Scientist: The binder covers a mostly helical surface of the Pirellulaceae transcriptional repressor SdpR, where aromatic and aliphatic patches lie among charged side chains.

The target is: MPPTSKSNDIFSAIAEPNRRGLVSLLARLGPMTVGAIVESTELSQPSVSKHLSVLFEVGVVSVDRQGKHRIYKLEAAKLKAVYDWSKSFESLWDHQLARIKTKAESRAFEARKNN

The starting 94-residue minibinder is: QSEEEELEFAKAFIDVFFEEIKDYSEEEKEQFSLAMLNTIAKWLEKASERKNYKMVYDILEYYKDKLSKSNLSPNLKEFAEIGADILRVYYLNQ

Computed backbone of the complex, before any changes:
């Protein structure tokens, strides 16, 4: 069970809207330089750099040097582990998920018959 | 055939999910949205094990489309969409 103060640090880091925006951008566009990120947001370069530093500190992003440029990328495995930790909520909703499954099975079956 | 049926089931599941949560409290929508992302992750894991990356893409795009059209709050939509994008990077860009 991984819920520790470090897990809270990751949750705290992505709770901030601008940092969530940076995560989303990196997920959509892949690895980017700070300059490219700045051009894709309404944030100043100092703000982007500070947010990236926070995300780097908790392991949500990593940085690689390619020549003179620093390339930031999303560490999806780290973030997925946080989402996997939250799947304890799935067991709380087992009955509701089972009901949805039954309705989805019925709906998918009827769609095949009508085609 | 079986994979076509699997995709149609996933789409139907996603449709029913968003229909069912319309009247949930905000807290219930948040918790159940996390449960839904975990359910999606299980489907993606199975598809990825078979190297069916088209199915990974198709499920995620269908989910994101329905999410954008749902009555979830903007903050919850953003959080769920980021979750879906993280899954896409994990299963498609590995």
């Amino acid at each position: 069970m991984p819920p520790t103060s470090k897990s809270n640090d990751i949750f705290s880091a992505i709770a901030e809207p601008n940092r969530r925006g940076l995560v989303s951008l990196l997920a959509r566009l892949g690895p980017m330089t700070v300059g490219a990120i700045v051009e894709s947001t309404e944030l100043s370069q100092p703000s982007v750099s500070k947010h990236l530093s926070v995300l780097f500190e908790v392991g949500v992003v990593s940085v690689d040097r390619q020549g003179k440029h620093r390339i930031y990328k999303l560490e999806a495995a780290k973030l997925k582990a946080v989402y996997d930790w939250s799947k304890s909520f799935e067991s709380l909703w087992d009955h509701q998920l089972a009901r949805i499954k039954t309705k989805a099975e019925s709906r998918a079956f009827e769609a095949r018959k009508n085609n | 055939q079986s994979e076509e049926e699997e995709l149609e089931f996933a789409k139907a599941f996603i449709d029913v999910f968003f229909e069912e949560i319309k009247d949930y409290s905000e807290e219930e929508k948040e918790q159940f949205s996390l449960a839904m992302l975990n359910t999606i992750a299980k489907w993606l894991e199975k598809a990825s094990e078979r190297k069916n990356y088209k199915m990974v893409y198709d499920i995620l795009e269908y989910y994101k489309d329905k999410l954008s059209k749902s009555n979830l709050s903007p903050n919850l939509k953003e959080f769920a969409e980021i979750g879906a994008d993280i899954l896409r990077v994990y299963y498609l860009n590995q």

Colleague: All the structures and binding outcomes we discuss are computed, and none is measured. Each variant is compared with the parent sequence, the best design so far.

Scientist: What about Glu30Phe and Ala35Ile in binder helix 2? Glu30 has no steady partner, and Ala35 grazes target Phe89, Glu90 and Trp93.

Colleague: This variant is more likely to bind, by the model, and becomes the parent sequence. Phe30 reaches target Phe11, while Ile35 rests against target Phe89, Glu90 and Leu97. Both plausibly bury more nonpolar surface.

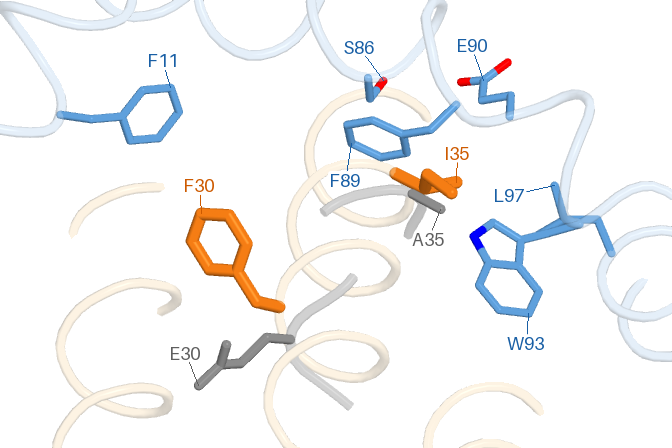
Binder Ala35Ile and Glu30Phe, old side chains gray and new orange, with target Phe11, Phe89, Glu90 and Leu97 in blue. Throughout, dashed lines are the polar contacts of just the one model drawn; the discussion ignores those that don't recur across predictions.

Scientist: And Ala12Phe with Leu44Met? Ala12, in helix 1, touches target Ala104 and Ala108; Leu44 has no lasting target contact.

Colleague: Binding is about as likely, by the model, so neither is kept. Phe12 adds target Arg107 and Ala111, but binder Phe79 loses target Phe11, perhaps offsetting that.

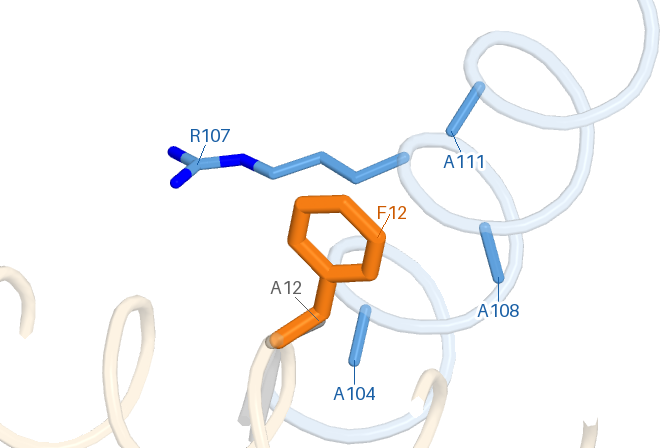
Binder Ala12Phe beside target Ala104, Arg107, Ala108 and Ala111.

Scientist: Glu19Lys, Leu34Val and Tyr91Ala? Glu19 pairs with target Arg107, Leu34 touches target Phe11, Trp85 and Phe89, and Tyr91 meets target Lys80.

Colleague: The model finds binding far less likely, and the parent sequence stays. There is no reliable pose to interpret, though charge reversal and shortened side chains could both hurt.

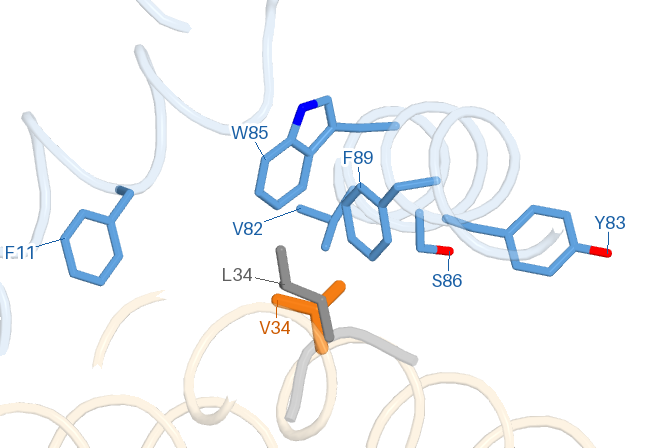
Binder Leu34Val with target Phe11, Trp85 and Phe89.

Scientist: What of Ala12Gly, Ala41Leu and Ile86Thr? On the target, Ala12 touches Ala104 and Ala108, Ala41 grazes Lys80, and Ile86, from helix 4, meets Ala76 and Leu79.

Colleague: That is less likely to bind, by the model. Leu41 reaches target Lys80, but Gly12 offers little contact, and Thr86 puts a hydroxyl against the same nonpolar partners, probably a poor match.

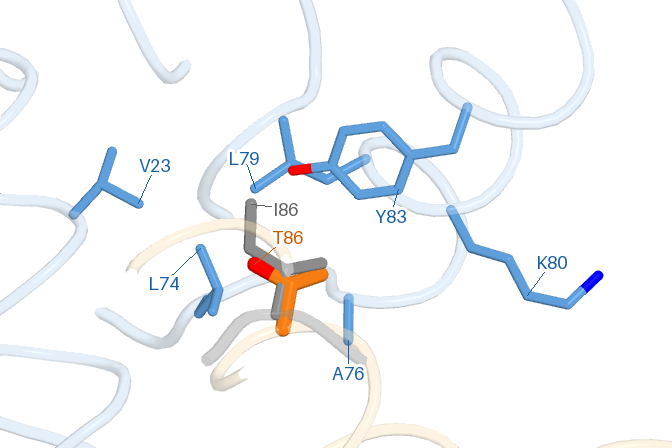
Binder Ile86Thr near target Ala76 and Leu79.

Scientist: Tyr24Leu, Glu78Arg and Tyr91Phe? Loop residue Tyr24 skims target Gln96 and Arg99, Glu78 forms a salt bridge with target Arg20, and Tyr91 touches target Lys80.

Colleague: By the model, binding is less likely. Phe91 keeps its partner, while Leu24 and Arg78 hold none. Placing a positive charge near target Arg20 is a plausible cost.

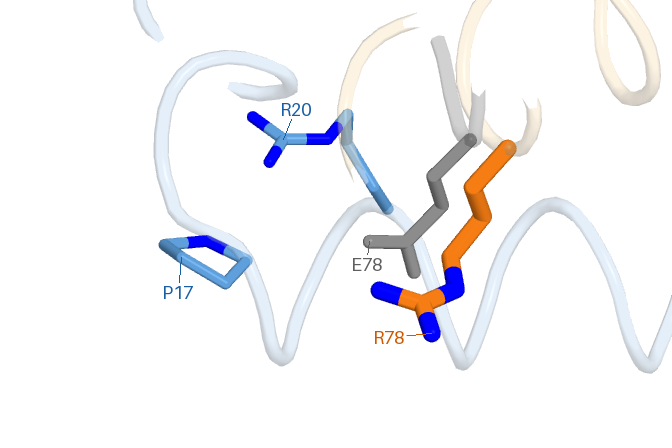
Binder Glu78Arg with target Pro17 and Arg20.

Scientist: How about Phe32Met, Asn75Asp and Ile86Val? Phe32 lies against target Trp93, Gln96 and Leu97, Asn75 grazes target Arg20, and Ile86 meets target Ala76 and Leu79.

Colleague: The model rates this more likely to bind, and all three carry forward. Asp75 gains a salt bridge to target Arg20, which may help. Met32 retains target Trp93, and Val86 keeps both partners while staying nonpolar, unlike threonine.

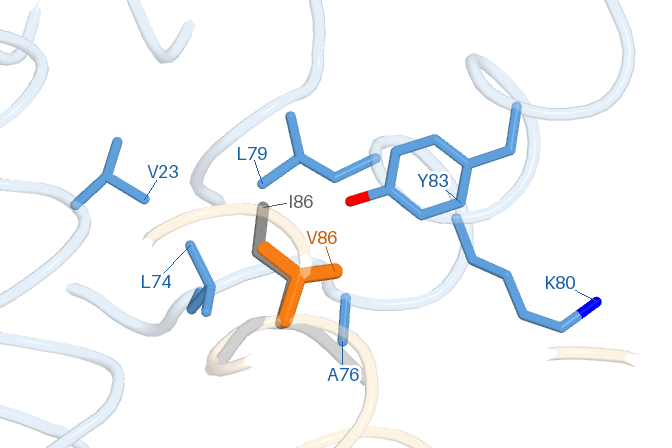
Binder Ile86Val near target Ala76 and Leu79.

Scientist: Ile35Arg, Leu37Met and Glu78Asp? Ile35 touches target Phe89, Glu90, Trp93 and Leu97, Leu37 meets target Tyr83, and Glu78 pairs with target Arg20.

Colleague: This one is less likely to bind, by the model. Arg35 bridges to target Asp94 but leaves Phe89 and Glu90, Met37 keeps its partner, and the shorter Asp78 hardly reaches target Arg20. The new charge pair apparently cannot repay the losses.

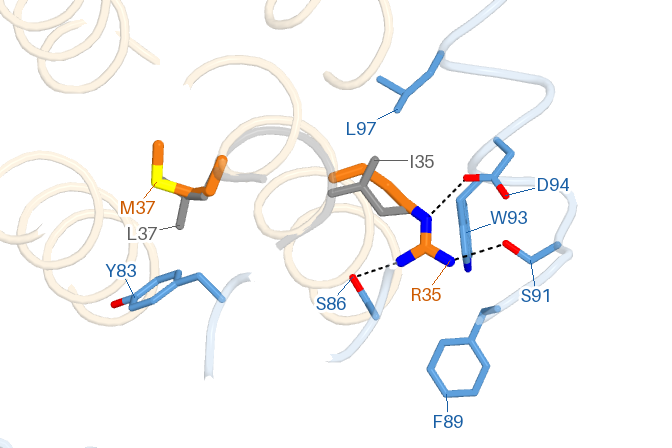
Binder Ile35Arg and Leu37Met with target Tyr83, Phe89, Trp93 and Asp94.

Scientist: Suppose Glu78Asp comes with Glu20His and Leu34Ile? Glu20 bridges to target Arg99 and Lys103; Leu34 sits among target Phe11, Tyr83, Trp85 and Phe89.

Colleague: Binding is predicted to be less likely. His20 trades its salt bridges for a hydrogen bond to target Gln96, Ile34 loses target Phe11 and Trp85, and Asp78 again falls short. Any of these could matter.

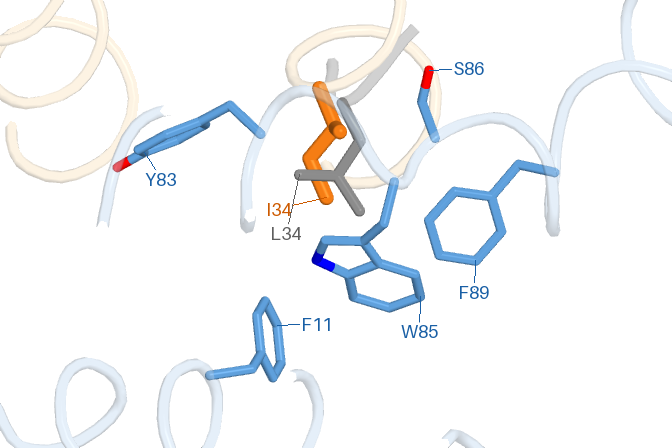
Binder Leu34Ile with target Phe11, Tyr83, Trp85 and Phe89.

Scientist: Tyr24Phe, Gly83Asn and Arg88Tyr? Tyr24 now touches target Trp93, binder Gly83 skims target Tyr83, and Arg88 hydrogen-bonds to the backbone of target Ala27.

Colleague: The model makes binding less likely. Phe24 adds target Gln96, Asn83 makes only glancing contacts, and Tyr88 has no steady partner. Losing arginine's backbone hydrogen bond may be the cost.

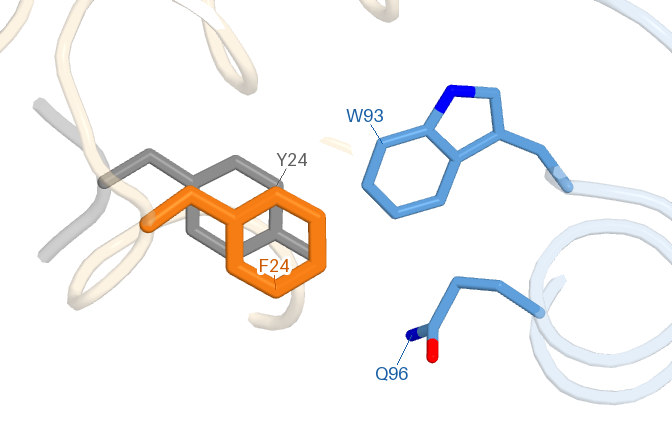
Binder Tyr24Phe beside target Trp93 and Gln96.

Scientist: What about Phe13Trp, Val16Trp and Tyr90Val? Phe13 and Val16 cover the target helix around Ile100 and Ala104; Tyr90 touches target Ala76, Ala77 and Lys80.

Colleague: That variant is less likely to bind, by the model. Trp13 shifts toward target Leu97, Trp16 retains only target Lys103, and Val90 loses target Ala77. Binder Glu19 and Glu20 each lose a salt bridge, suggesting the bulky rings disturb the fit.

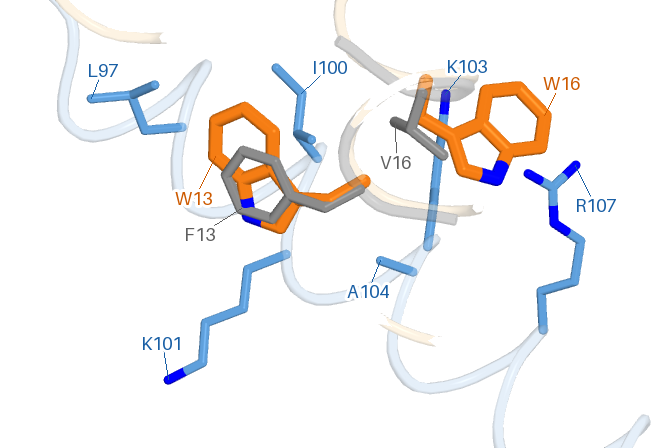
Binder Phe13Trp and Val16Trp with target Leu97, Ile100, Lys103 and Ala104.

Scientist: And Glu20His with Glu28Lys? Glu20 pairs with target Arg99 and Lys103, and Glu28 leans on target Trp93.

Colleague: In the model, binding becomes less likely. Lys28 keeps that contact, while His20 again swaps salt bridges for a hydrogen bond to target Gln96. This basic patch seems to prefer a carboxylate.

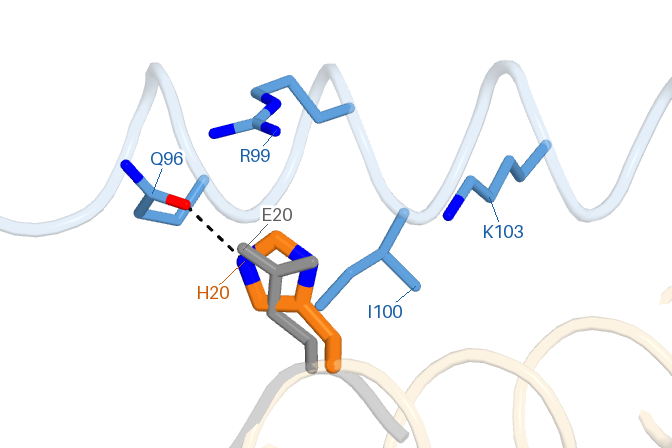
Binder Glu20His near target Gln96, Arg99 and Lys103.

Scientist: Asn38Gly, Thr39Arg and Glu78Ser? Asn38 touches target Tyr83, Thr39 has no steady partner, and Glu78 bridges to target Arg20.

Colleague: Together they make binding more likely, by the model, giving a new parent sequence. Arg39 pairs with target Glu90, Ser78 lies against and hydrogen-bonds to target Arg20, and Gly38 makes little contact. The new salt bridge may help, but its effect isn't isolated.

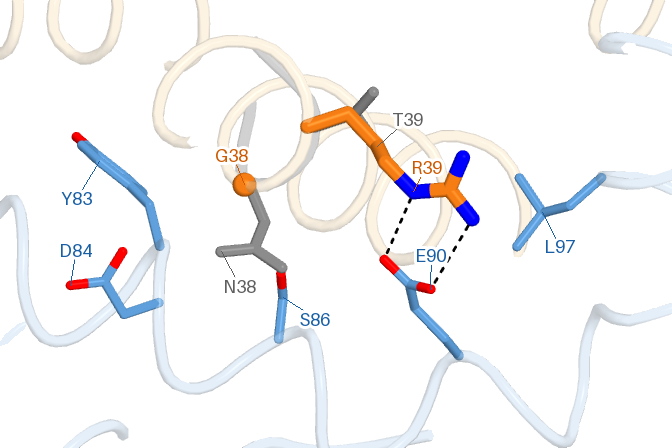
Binder Asn38Gly and Thr39Arg with target Tyr83, Ser86 and Glu90.

Scientist: What of Ser78Gln and Asp85Ser? Ser78 holds target Arg20, and Asp85 skims target Ser24 and Ala27.

Colleague: This is less likely to bind, by the model. Gln78 keeps the hydrogen bond with less close packing, and Ser85 grazes target Ala27. These small changes don't clearly explain the result.

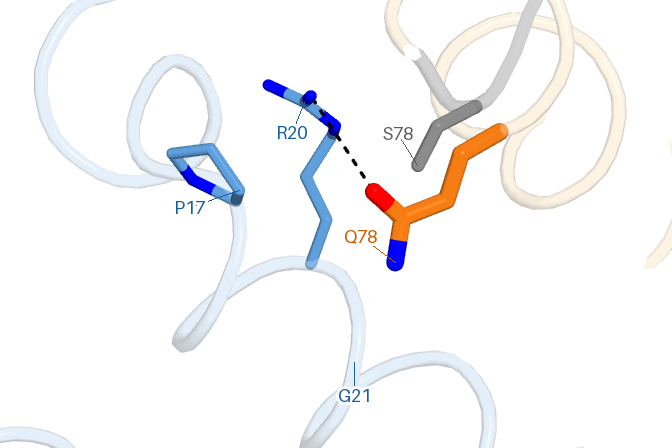
Binder Ser78Gln beside target Pro17, Arg20 and Gly21.

Scientist: Phe13Ile and Leu34Glu? Phe13 touches target Ile100, Lys101 and Ala104; Leu34 meets target Phe11, Tyr83 and Phe89.

Colleague: By the model, this is far less likely to bind. Ile13 loses target Lys101, and Glu34 retains only target Phe89. Burying a charge among aromatic rings is probably costly.

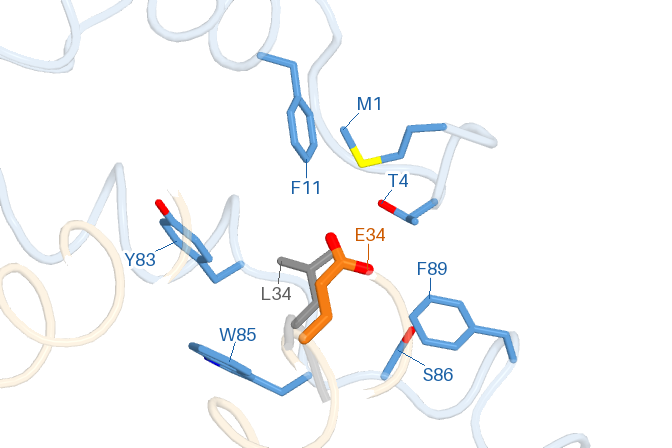
Binder Leu34Glu with target Phe11, Tyr83 and Phe89.

Scientist: How about Glu5Tyr, Ala41His and Phe79Met? Glu5 pairs with target Arg112, Ala41 grazes target Asp84, and Phe79 touches target Phe11 and Ile14.

Colleague: The model judges binding less likely. His41 reaches target Lys80, but Tyr5 touches target Arg112 without a salt bridge, and Met79 loses target Phe11. Either loss may contribute.

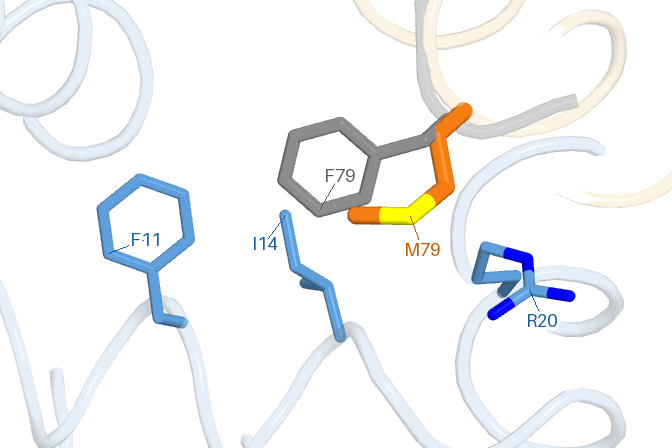
Binder Phe79Met near target Phe11 and Ile14.

Scientist: Phe9Lys and Tyr90Gln? Phe9 covers target Lys101, Ala104 and Glu105; Tyr90 covers target Ala76, Ala77 and Lys80.

Colleague: Binding is far less likely, by the model. Lys9 only brushes target Ala108, and Gln90 has no steady partner. Flexible polar chains seem poor substitutes for these rings.

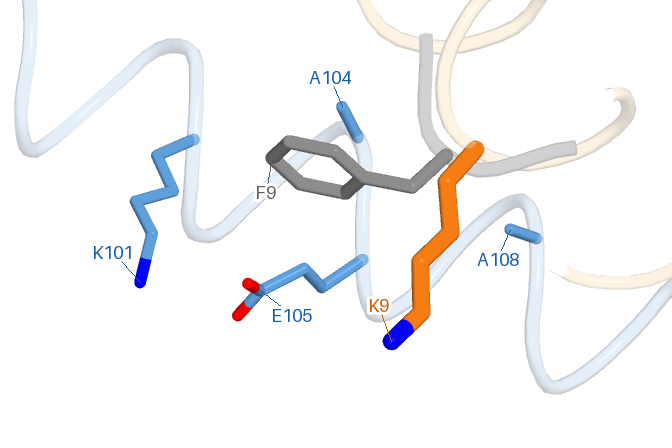
Binder Phe9Lys with target Lys101, Ala104, Glu105 and Ala108.

Scientist: And Ala12Phe with Tyr91Phe? Ala12 touches target Ala104 and Ala108, and Tyr91 meets target Lys80.

Colleague: The variant is more likely to bind, by the model, and both are kept. Phe12 adds target Arg107 and Ala111, Phe91 keeps its partner, and binder Glu8 gains a salt bridge to target Arg112. Broader coverage may help, but each mutation also appears in a variant that doesn't improve, so neither earns sole credit.

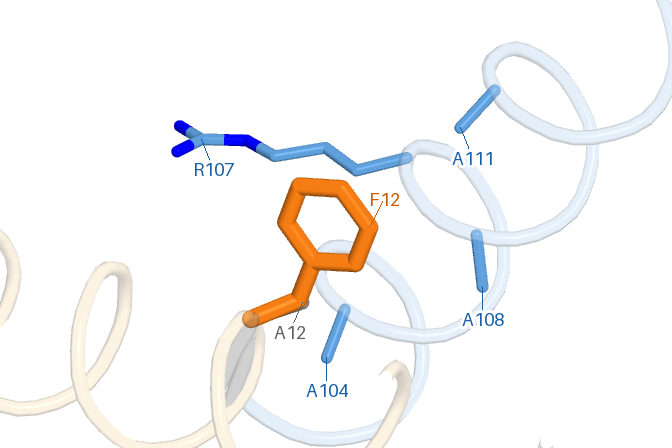
Binder Ala12Phe against target Ala104, Arg107, Ala108 and Ala111.

Scientist: Which design is best overall?

Colleague: That one, with a confidently predicted interface, is far more likely to bind than the start, by the model. It carries Ala12Phe, Glu30Phe, Phe32Met, Ala35Ile, Asn38Gly, Thr39Arg, Asn75Asp, Glu78Ser, Ile86Val and Tyr91Phe.

Its sequence is: QSEEEELEFAKFFIDVFFEEIKDYSEEEKFQMSLIMLGRIAKWLEKASERKNYKMVYDILEYYKDKLSKSNLSPDLKSFAEIGADVLRVYFLNQ

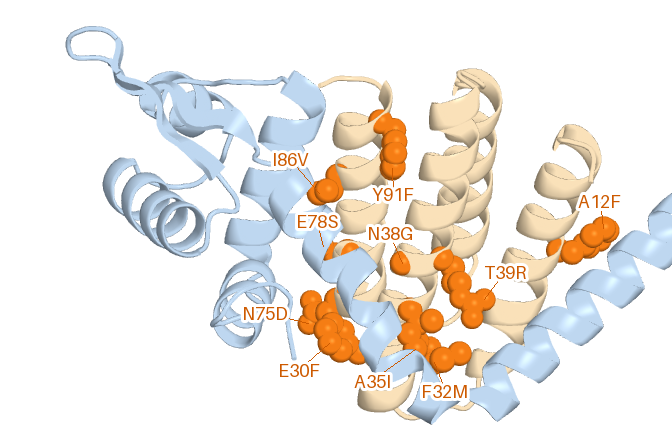
The final complex, target pale blue and binder pale orange, with side chains that differ from the start as orange spheres.

Scientist: So what does this target want from a binder?

Colleague: The predictions favor nonpolar contacts edged with complementary charges, though grouped mutations leave individual contributions uncertain. They favor phenylalanine at binder positions 9, 12 and 13 and a compact Val16 along the target helix around Ala104. Binder Phe30, Leu34 and Ile35 cover the aromatic patch around target Phe11 and Phe89, while binder Val86, Tyr90 and Phe91 cover the target's Ala76 to Lys80 stretch.

Among polar contacts, they favor binder Glu19 and Glu20 facing target Arg107 and Arg99, binder Arg39 facing target Glu90, binder Asp75 and Ser78 at target Arg20, and binder Arg88 at the backbone of target Ala27. They disfavor variants that put charge at binder positions 34 or 35, polar side chains at 9, 86 or 90, tryptophans at 13 and 16, or positive charge opposite the target's arginines.